The surface covered by the binder was a largely helical face of a eukaryotic trafficking protein particle complex subunit, with a nonpolar centre bordered by charged side chains and a short loop. The binder was a 71-residue minibinder. All structures were computed, and every statement about binding came from a prediction of the interface, not from a measurement.

Target sequence: MSRQYGSKSTLEGRKASVSGELFTLTYGALVAQLVRDYESDDEINKQLDKMGYNIGVRLIEDFLARSPEVGRCHDLKTTADILTKQGFKTFLGIVPVIANWSPKGDEFSLILESNPLTDFVELPDDHPNLLYSNIICGVIRGALEMVQLDVEVWFVQDTLKGDDTAEIRVRFKKKLEDAVPAGED

Starting binder sequence: QNFAEIARVLLPKNFSSAQLIFLIFLLEWFIKYIEKKIDDDDDDDDDDDRDILEDVEEVYEFVAKALEKKQ

Computed backbone of the complex, before any changes:
Amino acid sequence: MSRQYGSKSTLEGRKASVSGELFTLTYGALVAQLVRDYESDDEINKQLDKMGYNIGVRLIEDFLARSPEVGRCHDLKTTADILTKQGFKTFLGIVPVIANWSPKGDEFSLILESNPLTDFVELPDDHPNLLYSNIICGVIRGALEMVQLDVEVWFVQDTLKGDDTAEIRVRFKKKLEDAVPAGED
Amino acid sequence: QNFAEIARVLLPKNFSSAQLIFLIFLLEWFIKYIEKKIDDDDDDDDDDDRDILEDVEEVYEFVAKALEKKQ
């Protein structure tokens, strides 16, 4: 009948787990290819961020089509709520915890209690600086740029590196104006 | 087994269209990445890269069909 695989979750018992497995396998194949093609973890991390950025720019278009009233984020707090409760939920099926607000309110953390990209992943010892999930940072940066928010996004903790939780930091830099090249005065 | 066969076994009824869209964008980037590798003319690796490209393209088509059914 249903089969337990490493936990109480099975392919049949947890349909979301089956979705996560395909995503995990696809992403894993991509990371494996980058590991074969690049010499350093820093270059791999940069490629994952760049890929994430390109994907994020496209994902925000789909997200706004599903939630057209969300197109204007007026402040970072509202943005963080939408990002976690709707964005991450829609595309990854998780809702990170928002925490560790800076006193100025211009930085916050996303704490990932689960991560479908890493569910069946163990990092080899010869990649100590690899940020396996760094695509997520790129996706956030690309998506927020398309709603006129210039941000920095980076990992501060990673469960694959032995930390207790995965934690991503987001820092607001500035609000962007719409880039309207040739048709604008 | 190859990547495409595993993907067929694991492709569930319960994928949301949004999750399939994300997966499609990932696969498209992967295809472009491998195509660029082949075009940059690494003679020694072309057969292996083409095998990988075929696998990724097959998964892409399978996921694209699943997305089409949900729309």

The binder's second helix initially made most of the contacts, laying Phe22, Leu23, Phe25 and Leu26 across the nonpolar centre. Its Glu28 and Lys37 formed salt bridges with target Arg58 and Asp37, respectively. Each variant was built on the current lead and compared with it.

With N2T+F3L, predicted binding went up, and this variant became the current lead. Binder position 2 made no stable contact in either form. In the first helix, Leu3 kept the phenylalanine's contacts with target Leu25 and Thr26 and added Ala29. A branched aliphatic side chain may have fitted this patch better, although the mutations were not separated.

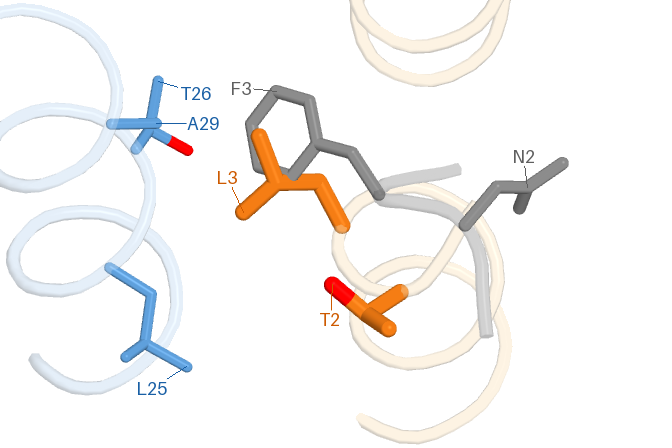
F3L and N2T beside target Leu25, Thr26 and Ala29, with old side chains in gray, new ones in orange and target residues in blue. In every panel, a dashed line is a polar contact in that particular model; the text follows the consensus of the predictions, so the two can differ.

The predicted affinity conferred by D48R roughly equalled that of the current lead, which was retained. Asp48, in the binder's third helix, had no persistent target contact, whereas the arginine lay against the like-charged target Arg36. A new hydrogen bond from binder Asp49 to target Gln33 may have offset any repulsion.

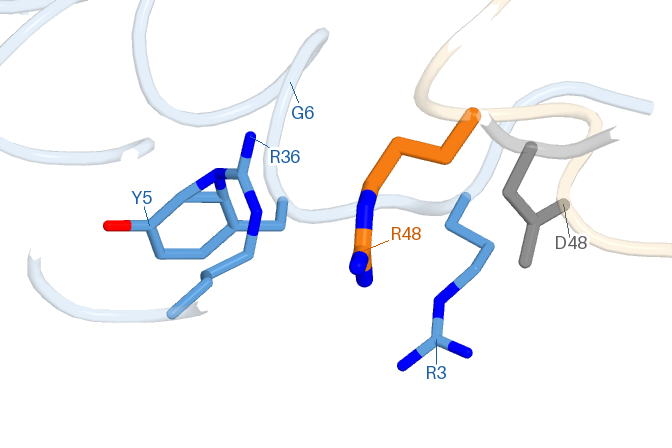
D48R with target Arg3, Tyr5, Gly6 and Arg36.

The A7M+F22H variant was modelled as a worse binder than the current lead and was dropped. Binder Met7 touched target Leu22, as the alanine had. Binder Phe22 had occupied a pocket formed by target Phe23, Ile55, Leu59, Phe91 and Leu92. Histidine kept only Leu59 of these and hydrogen-bonded to the target's Thr90 backbone, probably a poor exchange for the lost nonpolar contact.

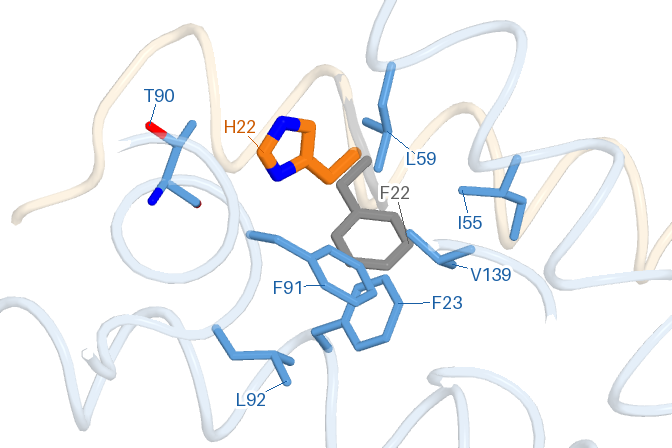
F22H with target Phe23, Ile55, Leu59, Thr90, Phe91 and Leu92.

When the binder took on F22N+L23W, its predicted engagement was impaired, and neither mutation was kept. Its Asn22 hydrogen-bonded to the backbone of target Thr90 and Phe91 but lost Ile55, Leu59 and Leu92. Its Trp23 retained target Leu22 and Phe23 but lost Thr26. A polar group again appeared ill suited to the pocket, though the bulky tryptophan could have contributed.

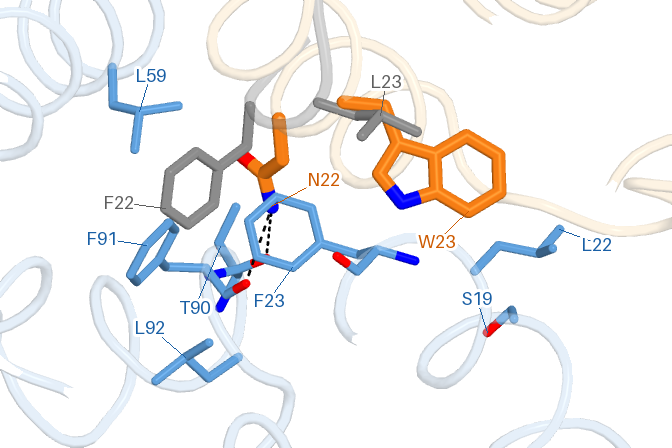
F22N and L23W with target Leu22, Phe23, Leu59, Thr90 and Phe91.

The model indicated that R8Y+F15V left the interface about as strong, so the current lead stood. Binder position 8 had no lasting contact before or after. In the binder's loop, Val15 still met target Ser19 but no longer reached Leu22, suggesting that this contact of the phenyl ring was dispensable.

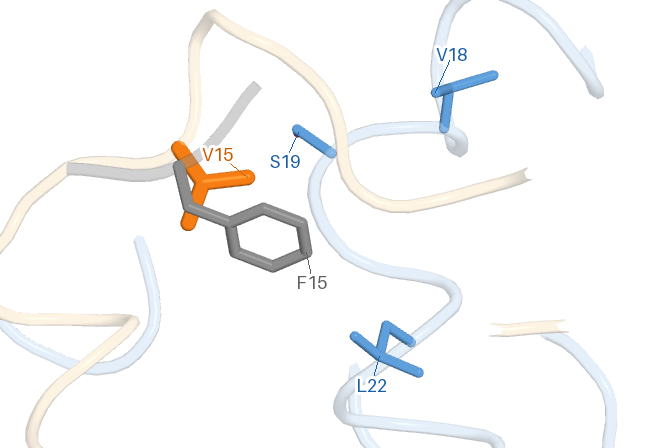
F15V with target Val18, Ser19 and Leu22.

With L26Y, predicted binding fell sharply, and the variant was discarded. Binder Leu26 had nestled among target Phe23, Thr26, Tyr27, Met51 and Ile55. Tyrosine gained a hydrogen bond to the Tyr27 backbone but lost Phe23 and Met51, while binder Leu23 and Leu27 both lost target Thr26. The larger, hydroxyl-bearing ring probably fitted badly and disturbed its neighbours.

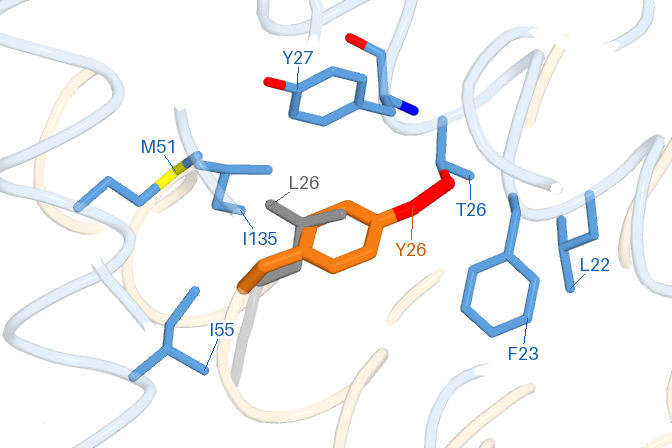
L26Y with target Phe23, Thr26, Tyr27, Met51 and Ile55.

The affinity predicted for N14V+E28F trailed far behind that of the current lead, and the pair was rejected. The complex could not be modelled reliably. Binder Asn14 had only grazed target Val18 and Ser19, whereas binder Glu28 had paired with target Arg58. Loss of that salt bridge was a plausible cause, but a change in the loop around position 14 could not be excluded.

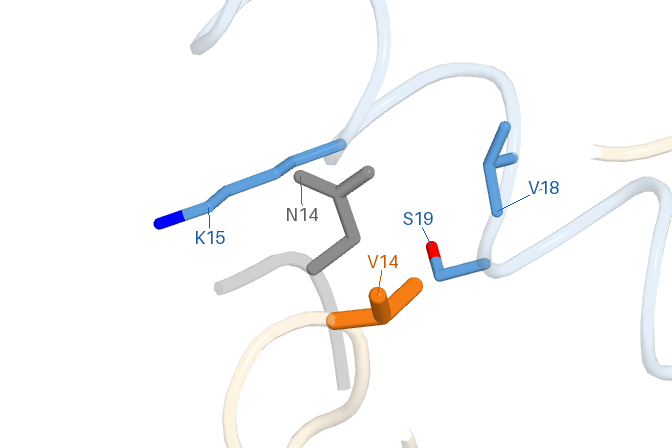
N14V with target Lys15, Val18 and Ser19.

The A18L+F22Y variant was predicted to bind about as well as the current lead and did not replace it. Binder Leu18 added target Asp62 and Arg66 to the alanine's contacts with Thr90 and Phe91, but the hydrogen bond from binder Ser17 to Arg66 disappeared. Binder Tyr22 kept the pocket contacts except target Leu92, so gains and losses may have cancelled.

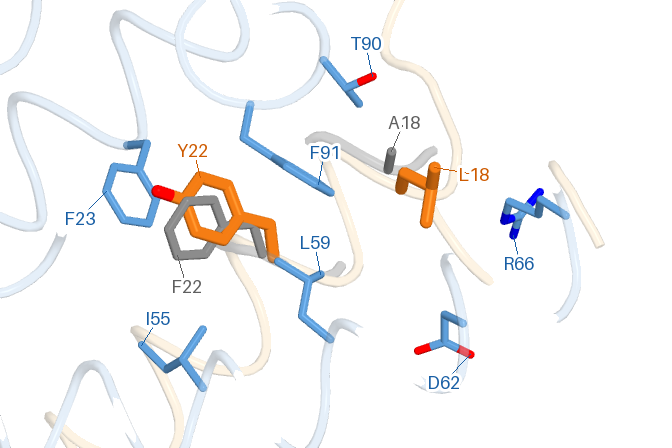
A18L and F22Y with target Phe23, Leu59, Asp62, Arg66 and Phe91.

On taking V63I, the binder was expected to engage the target less well, and the valine was kept. In the binder's third helix, Val63 had only brushed target Leu22, and isoleucine made no stable contact. Binder Leu11 lost target Leu22 and binder Leu26 lost target Phe23, so the extra bulk may have acted indirectly by shifting the helices.

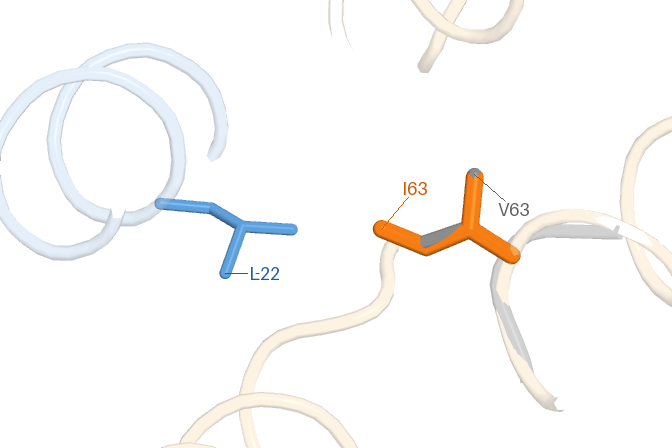
V63I with target Leu22.

In the model, F22Y+I52V left binding essentially intact, and the current lead was unchanged. Binder Tyr22 reproduced all the pocket contacts of phenylalanine, consistent with the ring being accommodated despite its hydroxyl. Binder position 52 stayed peripheral, skimming target Gln33 and Arg36 as isoleucine and only Gln33 as valine.

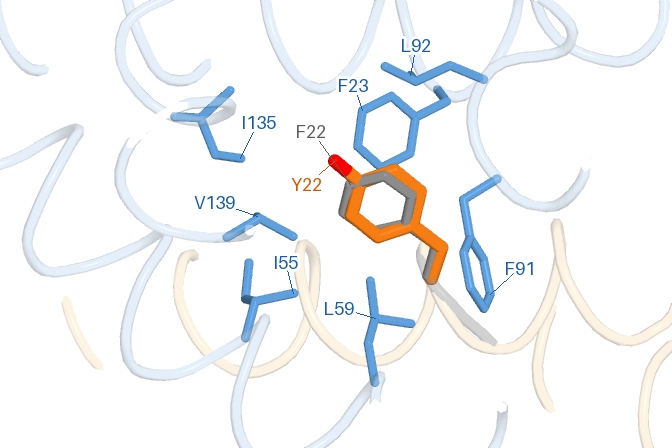
F22Y with target Phe23, Ile55, Leu59, Phe91 and Leu92.

With R8Q+F25P, computed binding dropped steeply, and both mutations were abandoned. Binder position 8 remained out of stable contact. Binder Phe25 had covered target Ile55, Arg58 and Leu59, and proline no longer reached Leu59. Proline also lacks the amide hydrogen needed within a helix, so distortion of the main binding helix was the likelier explanation.

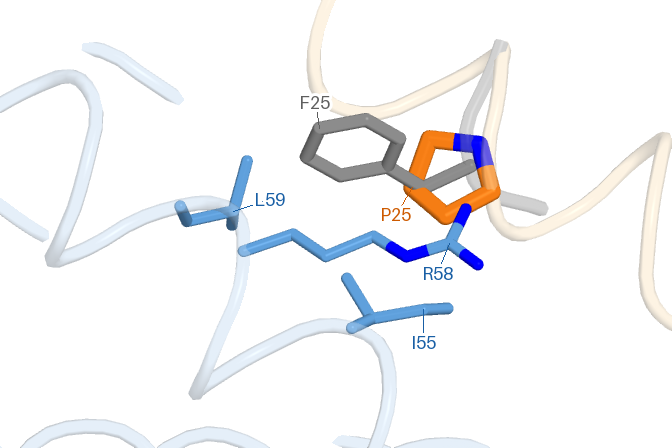
F25P with target Ile55, Arg58 and Leu59.

The modelled affinity conferred by A18S approximately matched that of the current lead, which stayed in place. Binder Ser18 kept target Phe91, lost Thr90 and hydrogen-bonded to Arg66, while binder Ser17 gave up its bond to that arginine. One polar contact had apparently replaced another.

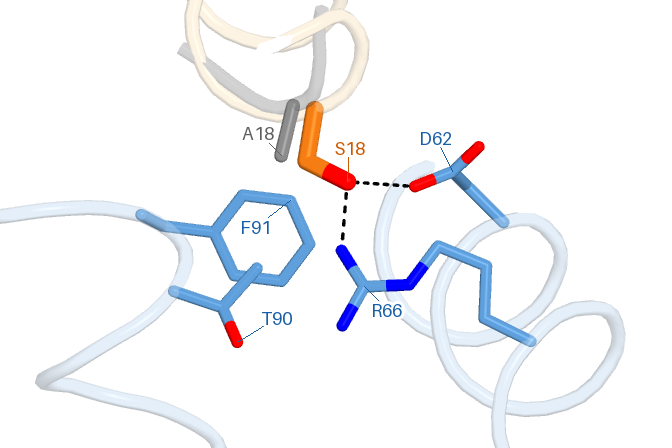
A18S with target Asp62, Arg66, Thr90 and Phe91.

The L26N variant was predicted to be a far worse binder and was not pursued. No dependable binding mode emerged. Asparagine is close to leucine in size, so placing a polar amide among target Phe23, Tyr27, Met51 and Ile55 was the probable problem. Together with L26Y, this suggested a site sensitive to polarity and perhaps also to shape.

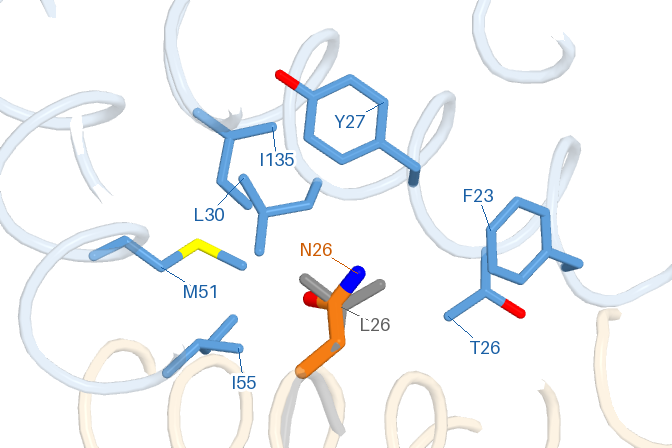
L26N with target Phe23, Thr26, Tyr27, Met51 and Ile55.

When the binder took on F22V, its predicted engagement was preserved, and the current lead was retained. Valine kept target Phe23, Leu59 and Phe91 while losing Ile55 and Leu92. Histidine and asparagine had also lost those last residues, so the tolerance of valine suggested that hydrophobic character mattered more here than filling the whole pocket.

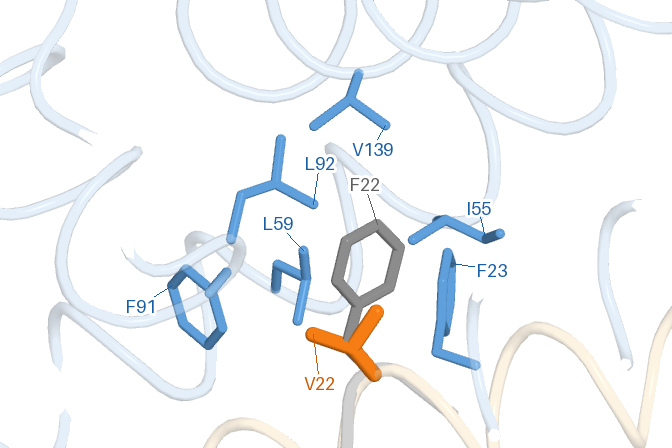
F22V with target Phe23, Ile55, Leu59, Phe91 and Leu92.

According to the model, F15Y+W29E strengthened the interface, and this variant became the current lead. Binder Tyr15 kept target Ser19 and hydrogen-bonded to the target's Leu22 backbone. Binder Trp29 had rested on target Leu30 and Met51, whereas glutamate lay along Met51, Asn54 and Ile55 and hydrogen-bonded to Asn54. Each new side chain combined nonpolar contact with a polar bond, and either could have produced the gain.

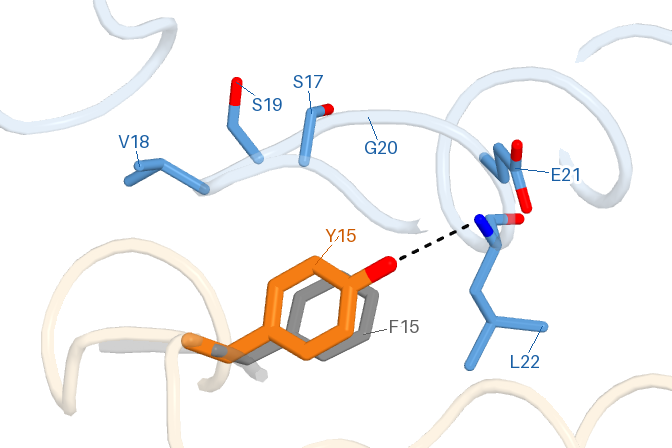
F15Y with target Ser19, Gly20, Glu21 and Leu22.

With L3E+D48E, predicted binding stayed about level, and neither mutation was carried forward. Binder Glu3 lost the leucine's contacts with target Leu25 and Thr26. Binder Glu48 formed a salt bridge with target Arg36, which the shorter aspartate had hardly reached. The bridge may have compensated for the loss, or both sites may have mattered little.

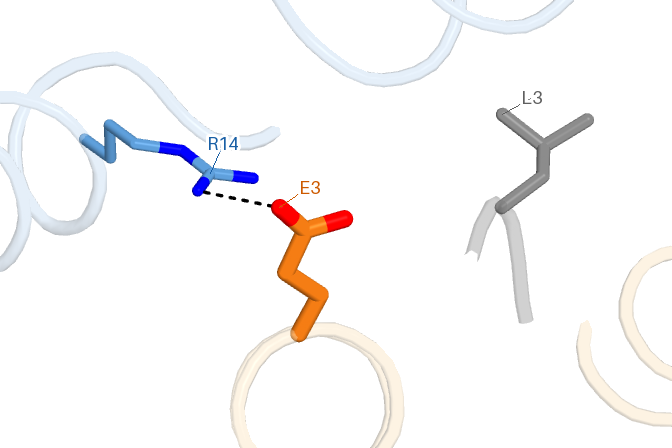
L3E with target Arg14, the old binder superposed on the new pose.

The predicted affinity conferred by Q19Y exceeded that of the current lead, and the mutation was adopted. Near the start of the binder's second helix, Gln19 had contacted target Phe91. Tyrosine instead lay against target Gly20 and Phe23 and hydrogen-bonded to the backbone of both. Glycine leaves the main chain accessible, which probably allowed the ring to approach closely and its hydroxyl to find partners.

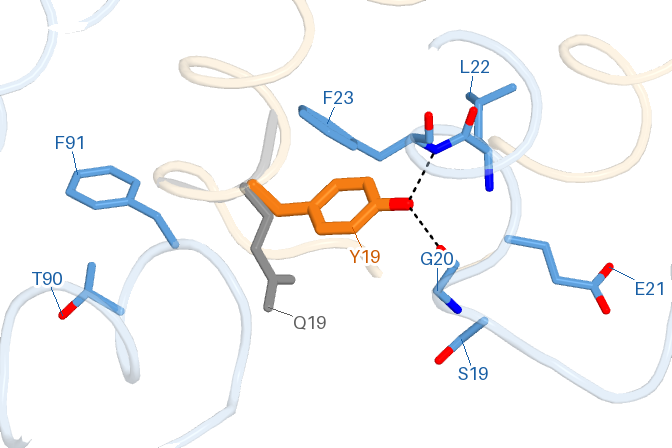
Q19Y with target Ser19, Gly20, Phe23 and Phe91.

The best design overall carried N2T+F3L+F15Y+Q19Y+W29E. It was predicted to bind far better than the starting design, with a confidently modelled interface in which binder Tyr15 now hydrogen-bonded to the backbone of target Ser19.

Final binder sequence: QTLAEIARVLLPKNYSSAYLIFLIFLLEEFIKYIEKKIDDDDDDDDDDDRDILEDVEEVYEFVAKALEKKQ

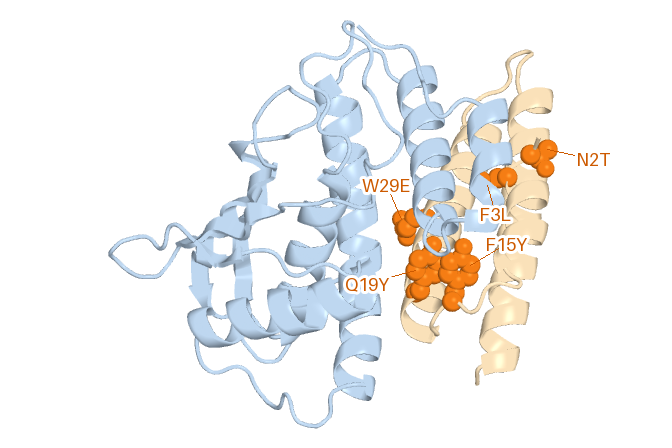
The final complex, with the target in pale blue, the binder in pale orange and side chains differing from the start as orange spheres.

Overall, the predictions favored a continuous helix presenting hydrophobic side chains to the target's Phe23, Ile55, Leu59 and Phe91 surface. Binder position 26 was the most demanding of those tested, with leucine strongly preferred to tyrosine or asparagine. Position 22 accepted phenylalanine, tyrosine or valine, whereas variants carrying histidine or asparagine there fared worse despite new hydrogen bonds.

Around this centre, the predictions favored tyrosine at binder position 19, reaching the backbone near target Gly20. They also favored binder Tyr15 together with Glu29, the latter facing target Asn54, and Leu3 together with Thr2. Binder positions 8, 18, 48 and 52 appeared permissive. The results argued for keeping binder Phe25 and the salt bridge from binder Glu28 to target Arg58, although neither was tested alone, and for avoiding proline within the binding helix, polar groups in the nonpolar centre and added bulk at binder position 63.